# A nanobody against an archaeal L7Ae-family protein

The starting design is a 118-residue nanobody whose three binding loops (CDRs) and framework rest on an archaeal protein of the ribosomal L7Ae/L30e/S12e/Gadd45 family. Every structure and outcome here is computed, with nothing measured in the lab.

Target: MPKNQIDSVSGEIKKLLKSKRLIIGTQRTLKGLKEGKLQRVYVSSNCPASVRQDIAHYVRIHPVEIVEMEQPNEDVGVLCKKPFLISVLGLLKEGTA

Starting design: QVQLQESGGGLVQAGGSLRLSCAGSGRIPGISQTAWFRQAPGKEREFVSSIYWNVRATVYRDSVKGRFTIARDNAANAVYLQMNSLKPEDTAVYYCAAWDEFEDKVYWGQGTQVTVSS

Predicted starting complex, target first:
């Protein structure tokens, strides 16, 4: 992927971290997907296959844009200022936050 | 208040094995991940491995993949780290931590020393 595209996604996440619209973590994001509350899901480059399968399942029910991040879950954790590896982020639809 | 308790640390020769246990993670109502971190003297704390409670997924730091195995012991409400083929570079204090995604709260253990002699 082009370097500029990678930088753009990270910059977007940094901005969204300041809002209350960004859900951090696999379990919270899957819950938001099940409830149809998300407009976008971000997945790390090394997101575990079983987690990807769960996401794909619910996206068939509630179609949502999936953004593939170039960063591995270690770097996403650092980006989100969490000590844990972060494989999945979710963006809430406007008006649901 | 939930307290995580590590056990199983000690002194072992290079090539040997140890099994660390982290008790208490299963008592956290919103638990999402339990993870092991380690910190060697003069170095930053680093991620080692994690296991998810509600999906079948495990993650390993590249340098330990194939040598370490993380697993849940549901009967004991615990997580363990099986460490095989230990190297002197694995010498560190090992910490377990648990993340409740819904409350956005991280619980830390006090650490257990692992020393691998050549």
């Amino acid at each position: 992927m082009p370097k500029n595209q990678i930088d753009s996604v990270s910059g977007e996440i940094k901005k969204l971290l300041k809002s209350k619209r960004l859900i951090i973590g696999t379990q919270r994001t899957l819950k938001g997907l099940k409830e149809g509350k998300l407009q976008r899901v971000y997945v790390s480059s090394n997101c575990p296959a079983s987690v990807r399968q769960d996401i794909a399942h619910y996206v068939r029910i509630h179609p949502v844009e999936i953004v593939e991040m170039e960063q591995p879950n270690e770097d996403v954790g650092v980006l989100c200022k969490k000590p844990f590896l972060i494989s999945v982020l979710g963006l809430l639809k406007e008006g649901t936050a | 208040q939930v307290q995580l308790q590590e056990s199983g640390g000690g002194l072992v020769q290079a090539g040997g094995s140890l099994r660390l246990s982290c008790a208490g993670s299963g008592r956290i109502p919103g638990i999402s991940q339990t993870a092991w971190f380690r910190q060697a003297p003069g170095k930053e704390r680093e991620f080692v491995s994690s296991i998810y409670w509600n999906v079948r997924a495990t993650v390993y730091r590249d340098s330990v993949k194939g040598r370490f195995t993380i697993a849940r012991d549901n009967a004991a409400n615990a997580v363990y780290l099986q460490m095989n083929s230990l190297k002197p570079e694995d010498t560190a204090v090992y910490y377990c931590a648990a993340w409740d995604e819904f409350e956005d709260k991280v619980y830390w253990g006090q650490g257990t020393q692992v020393t691998v002699s050549s």

Numbering runs sequentially along each chain, without an antibody scheme. The binder's E101 hydrogen-bonds to the backbone of the target's helical T26, Q27 and R28. Binder W99 lies against target I24, G25, K82, F84 and I86, while binder D104 forms a salt bridge with target K82. Each variant is built on, and compared with, the current lead, initially this design.

## Around the target's Q27 and F84

Q: Does N to T at position 54, with A to G at 57, gain or lose predicted affinity?

A: It loses affinity. Both mutations are in CDR2. T54 preserves the hydrogen bond to target Q27, but glycine lacks the methyl group that meets target P48, a possible cause.

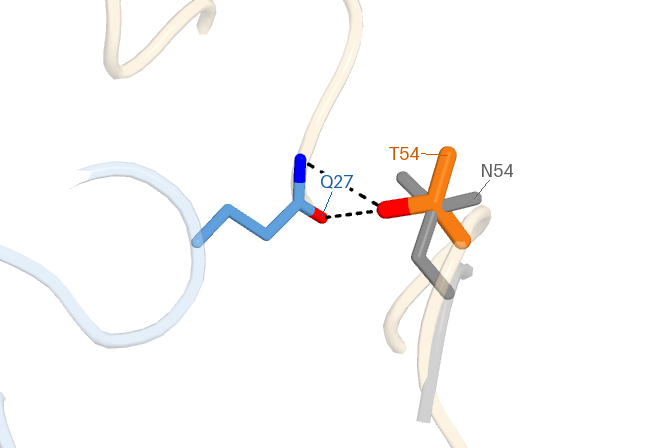
N to T at 54 beside target Q27, with the old side chain gray, the new one orange and target residues blue. The close-ups each come from a single predicted structure, whose polar contacts are dashed; a bond that most other predictions lack is treated as absent in the text.

Q: How is modelled binding affected by R to Y at position 56 and W to Y at 99?

A: Negatively. In CDR2, residue 56 still bonds to target S50 through its own backbone. In CDR3, Y99 retains only target F84 from tryptophan's broad footprint. Its hydroxyl may suit this largely nonpolar patch poorly.

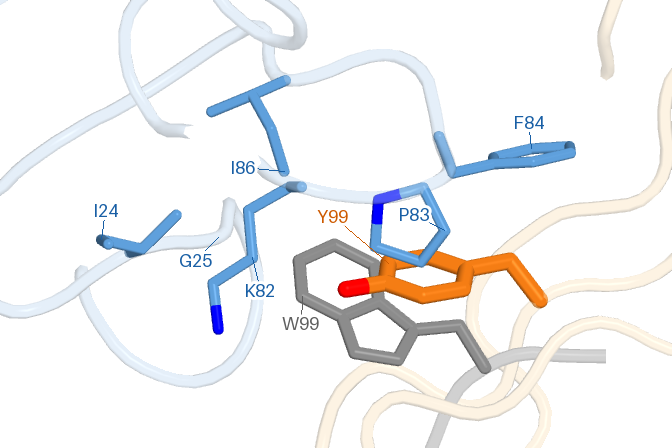
W to Y at 99, with target I24, K82, F84 and I86.

Q: Is S to N at position 32, with D to N at 104, likely to harm binding?

A: Yes, severe harm is predicted. No reliable placement emerges. The mutations enlarge a CDR1 serine lying against target Q27 and remove the CDR3 charge paired with target K82; either could matter.

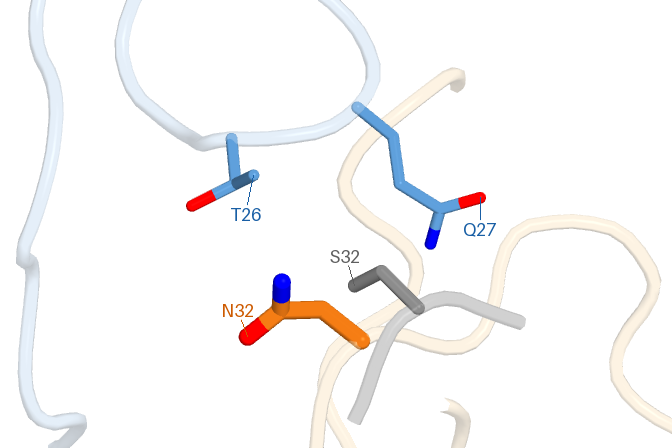
S to N at 32, with target T26 and Q27.

Q: Do I to S at position 31, V to F at 59 and A to V at 98 raise or lower predicted affinity?

A: They raise it, and this becomes the current lead. In CDR2, F59 settles against target P48, N73 and L85, which valine only grazes. That added coverage is a plausible cause, since CDR1's residue 31 loses its backbone bond to target Q27 and CDR3's residue 98 still only brushes target F84.

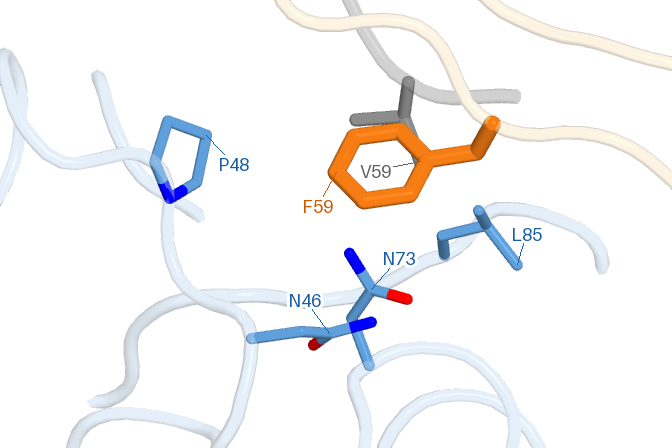
V to F at 59, with target P48, N73 and L85.

Q: How does modelled binding respond to S to Y at position 32 and E to L at 101?

A: Very badly, with no dependable bound arrangement. Leucine cannot accept hydrogen bonds from the target's T26–R28 backbone as glutamate can, and tyrosine may crowd target Q27.

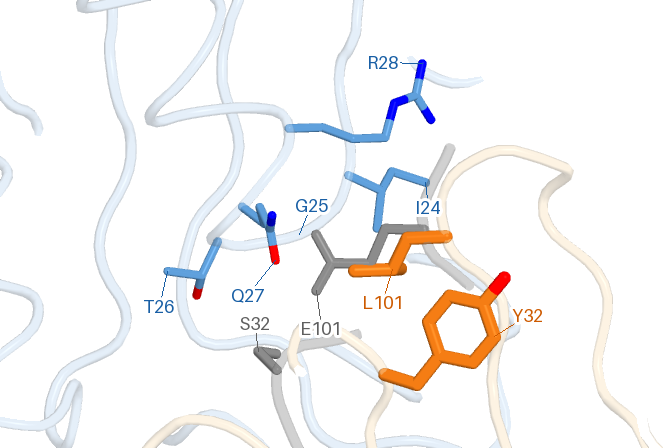
E to L at 101 and S to Y at 32, with target I24 through R28.

Q: Is S to L at position 32, with E to H at 101, likely to be harmful?

A: Yes, the predicted loss is large. H101 touches only target G25, giving up all three backbone bonds, and L32 scarcely reaches target Q27. Exposed backbone NH groups at the start of a helix generally favor a carboxylate.

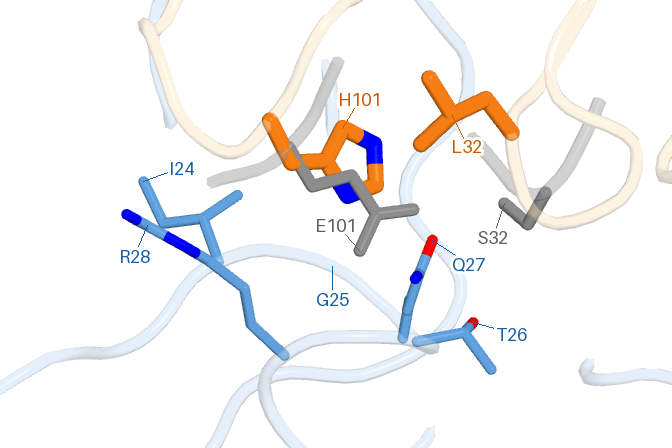
E to H at 101 and S to L at 32, with target I24 through R28.

## The nonpolar surface and its edges

Q: Does F to I at position 59, with V to Y at 98, gain or lose predicted affinity?

A: It loses affinity. I59 keeps target P48 but lets go of N73 and L85, while Y98 adds no real contact. A broad ring seems to span this surface better than a branched chain.

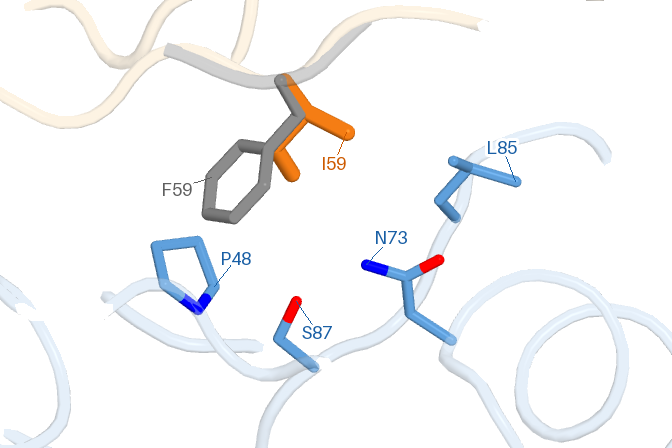
F to I at 59 near target P48, N73 and L85, with the old binder laid onto the new pose.

Q: How is modelled binding affected by N to D at position 54 and W to F at 99?

A: Positively, so both enter the current lead. F99 keeps target I24, K82, F84 and I86, losing only G25. Residue 54 has no lasting contact before or after. The smaller ring may fit more comfortably, though the contacts do not clearly explain the gain.

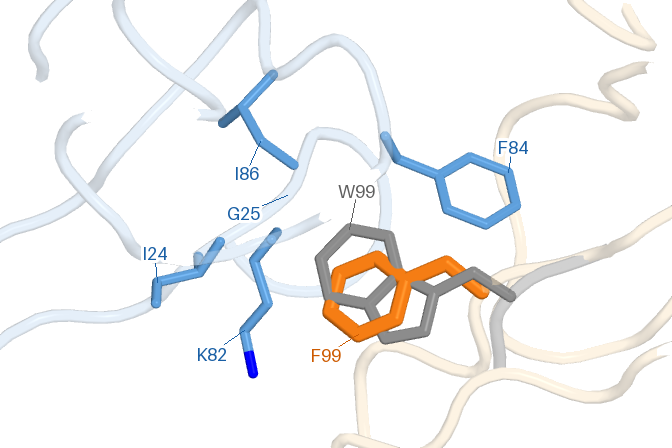
W to F at 99, with target I24, G25, K82, F84 and I86.

Q: Is F to V at position 59, with F to W at 99, likely to hurt binding?

A: Yes, a steep drop is predicted. V59 loses target P48, keeping L85. W99 regains target G25, but binder S32 loses its bond to the backbone of target Q27. Touching more residues at 99 does not ensure a better interface.

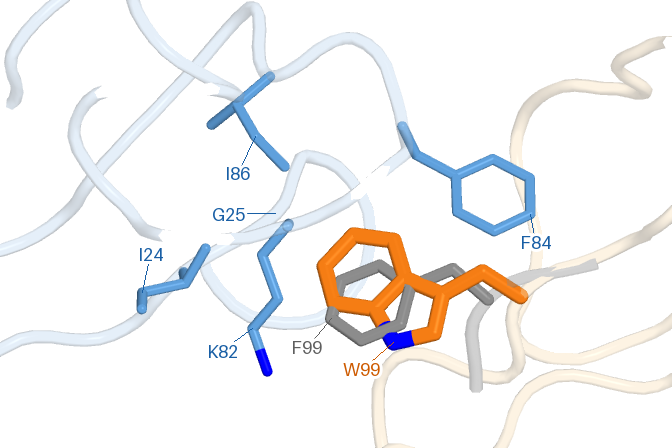
F to W at 99, with target I24, G25, K82, F84 and I86.

Q: Do F to V at position 59, V to A at 98 and F to W at 99 raise or lower predicted affinity?

A: They lower it sharply. Positions 59 and 99 behave as in the previous variant, and A98, like valine, just skims target F84. The loss is large with either residue at 98, pointing to one or both phenylalanines.

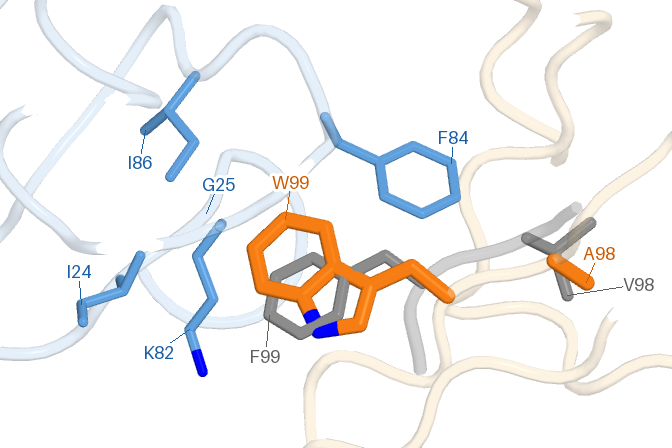
F to W at 99 and V to A at 98, with target I24, K82, F84 and I86.

## The helix and the K82–L85 loop

Q: How does modelled binding respond to S to H at position 31 and F to D at 102?

A: Favorably, and this becomes the current lead. In CDR3, D102 replaces a ring lying across target Q27, R28 and K31 with a salt bridge to R28. H31 trades serine's backbone bond for packing against target Q27 and K31. The pair may work by dividing this basic surface between them.

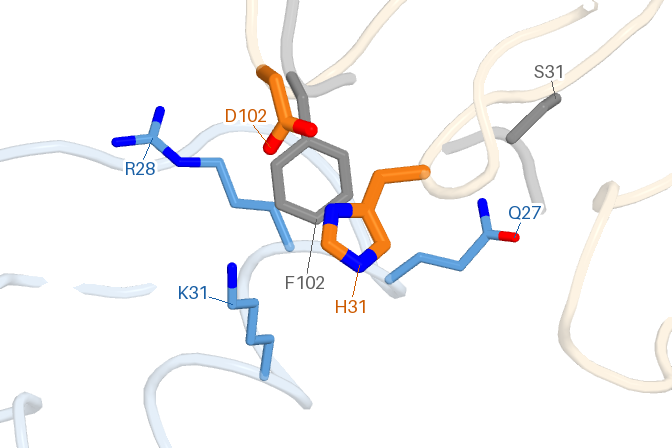
F to D at 102 and S to H at 31, with target Q27, R28 and K31.

Q: Is S to H at position 32, with Q to W at 33, likely to be harmful?

A: Yes, it is predicted to be very harmful, and no trustworthy pose results. In the current lead, S32 bonds to target Q27 through its backbone, while Q33 touches target F84 and bonds to L85's backbone. Two bulky rings may overcrowd CDR1.

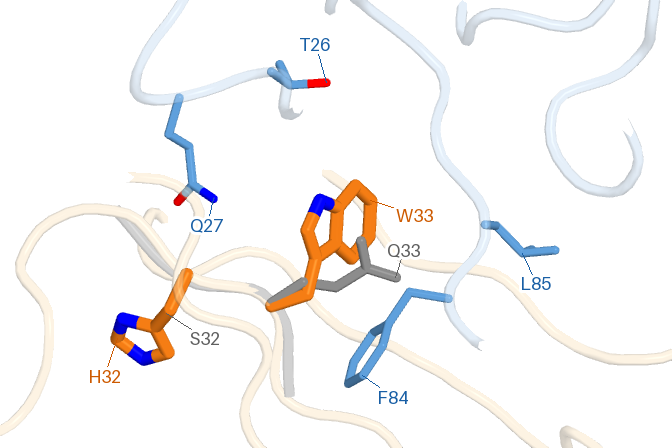
Q to W at 33 and S to H at 32 near target Q27, F84 and L85, with the variant laid onto the earlier pose.

Q: Does D to N at position 102, with D to G at 104, gain or lose predicted affinity?

A: It loses a great deal. The salt bridges to target R28 and K82 both disappear: N102 makes only glancing contact, and G104 nothing persistent. Charge pairing probably matters here.

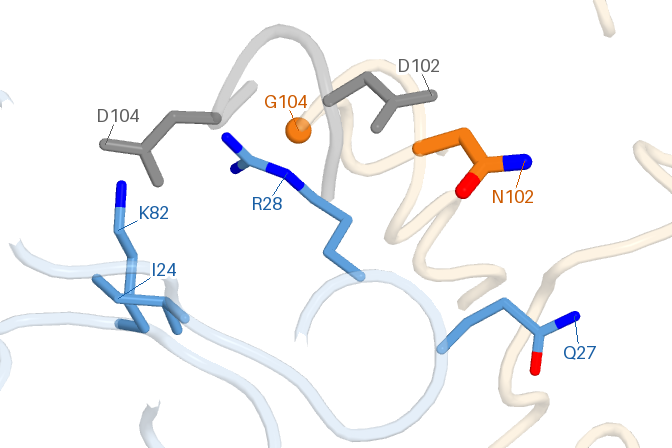
D to G at 104 and D to N at 102, with target R28 and K82.

Q: How is modelled binding affected by W to S at position 53 and A to F at 97?

A: Very negatively. In CDR2, residue 53 loses its backbone bond to target Q27. In CDR3, F97 adds target P83 to alanine's F84 contact, but the binder shifts and its Q33 leaves F84. The ring may be too large for this spot.

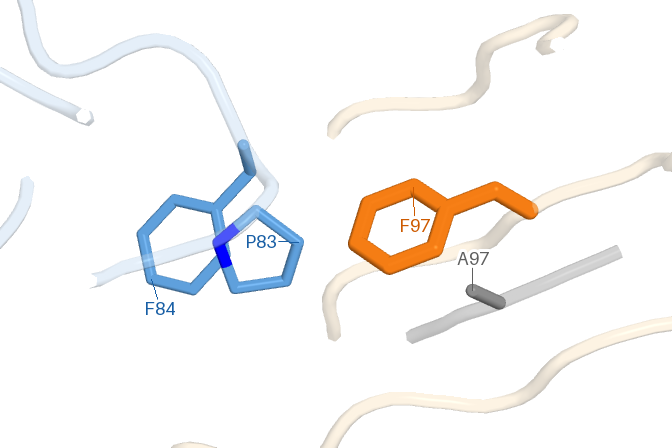
A to F at 97, with target P83 and F84.

Q: Is F to Y at position 99, with D to F at 102, likely to harm binding?

A: Yes, heavy damage is predicted. Y99 loses target I24, as in the earlier tyrosine variant. F102 rests on target R28 and K31 without a salt bridge, and binder H31 loses target K31.

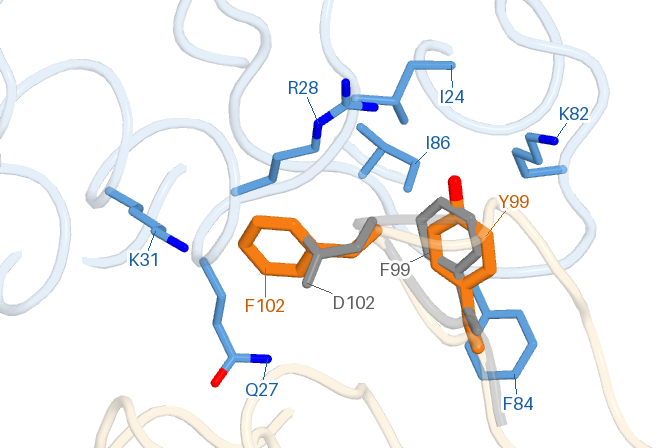
F to Y at 99 and D to F at 102, with target I24, R28, K31 and F84.

Q: Do Y to R at position 52 and D to Y at 104 raise or lower predicted affinity?

A: They lower it greatly. In CDR2, R52 gives up tyrosine's hydrogen bond to target T26 and most of its packing. Y104 bonds to target R28 and I24's backbone but forfeits the K82 salt bridge. The new bonds apparently cannot compensate.

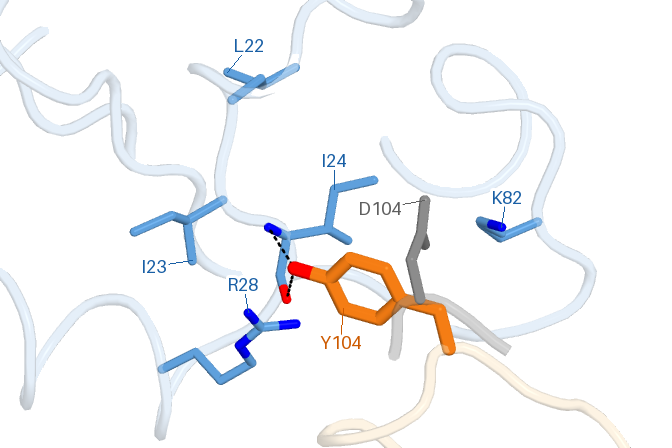
D to Y at 104, with target I24, R28 and K82.

Q: How does modelled binding respond to S to T at position 32, Y to W at 52 and E to D at 101?

A: Very poorly, and the binder moves. T32 detaches from target Q27, and W52 touches target T26 without bonding to it. D101 keeps backbone bonds to target T26 and Q27 but misses R28, suggesting that length matters alongside charge.

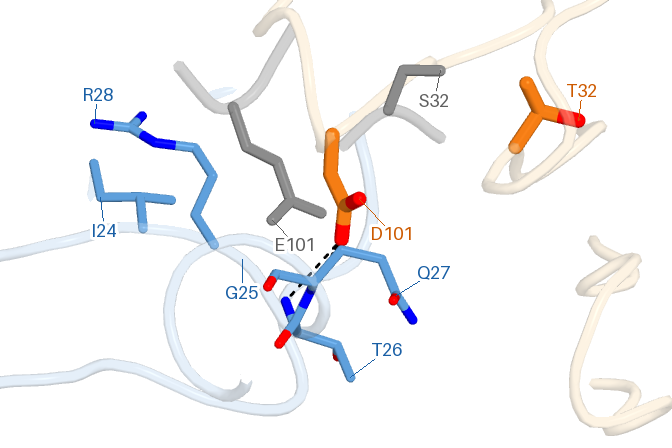
E to D at 101 and S to T at 32, with target I24 through R28.

Q: Are S to V at position 32, D to G at 54 and V to G at 106 likely to be harmful?

A: Yes, the predicted harm is severe, leaving no credible pose. In the current lead, residues 32 and 54 bond to target Q27 through their backbones, and CDR3's V106 covers target F84. Glycines may loosen the loops while removing that cover.

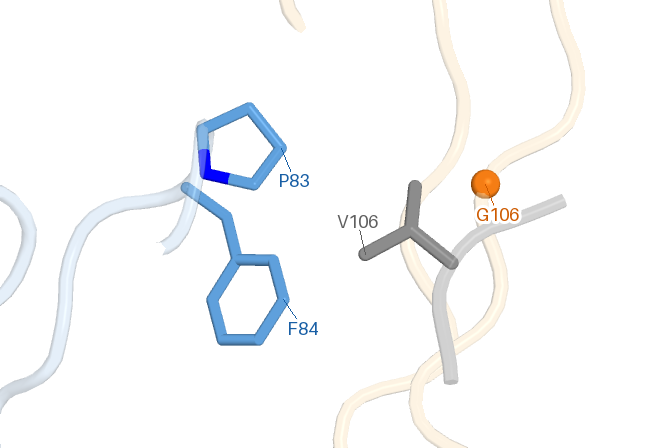
V to G at 106, with target P83 and F84.

## What the target favors

The best design carries H31, D54, F59, V98, F99 and D102. It is predicted to bind far better than the start, with a confidently modelled interface.

Final design: QVQLQESGGGLVQAGGSLRLSCAGSGRIPGHSQTAWFRQAPGKEREFVSSIYWDVRATFYRDSVKGRFTIARDNAANAVYLQMNSLKPEDTAVYYCAVFDEDEDKVYWGQGTQVTVSS

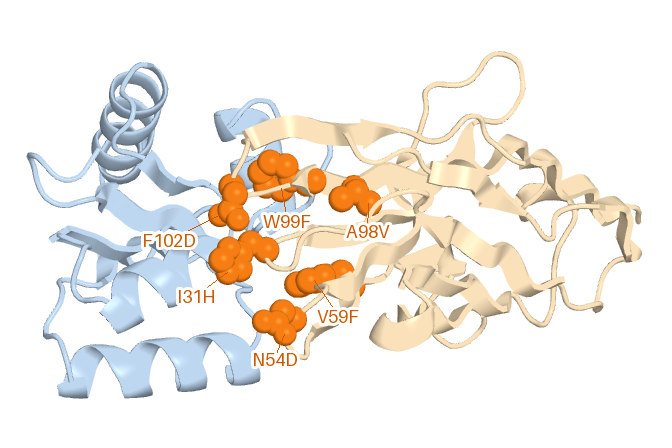
The final complex, with the target pale blue, the binder pale orange and side chains that differ from the start as orange spheres.

Because mutations always come in groups, individual preferences are inferences. On the polar side, the predictions favor binder E101 against the target's T26–R28 backbone, with aspartates at 102 and 104 for target R28 and K82. Binder H31 and Y52 add packing around target Q27.

On the nonpolar side, they favor phenylalanine at binder position 59, over target P48 and L85, and at 99, against target I24, F84 and I86. Binder Q33, A97 and V106 help enclose target F84.

They disfavor removing the acidic groups, shortening E101, placing tyrosine at 99 or adding bulk at 33 or 97. Binder S32 also looks best left small: every variant replacing it fares far worse, though always alongside other mutations.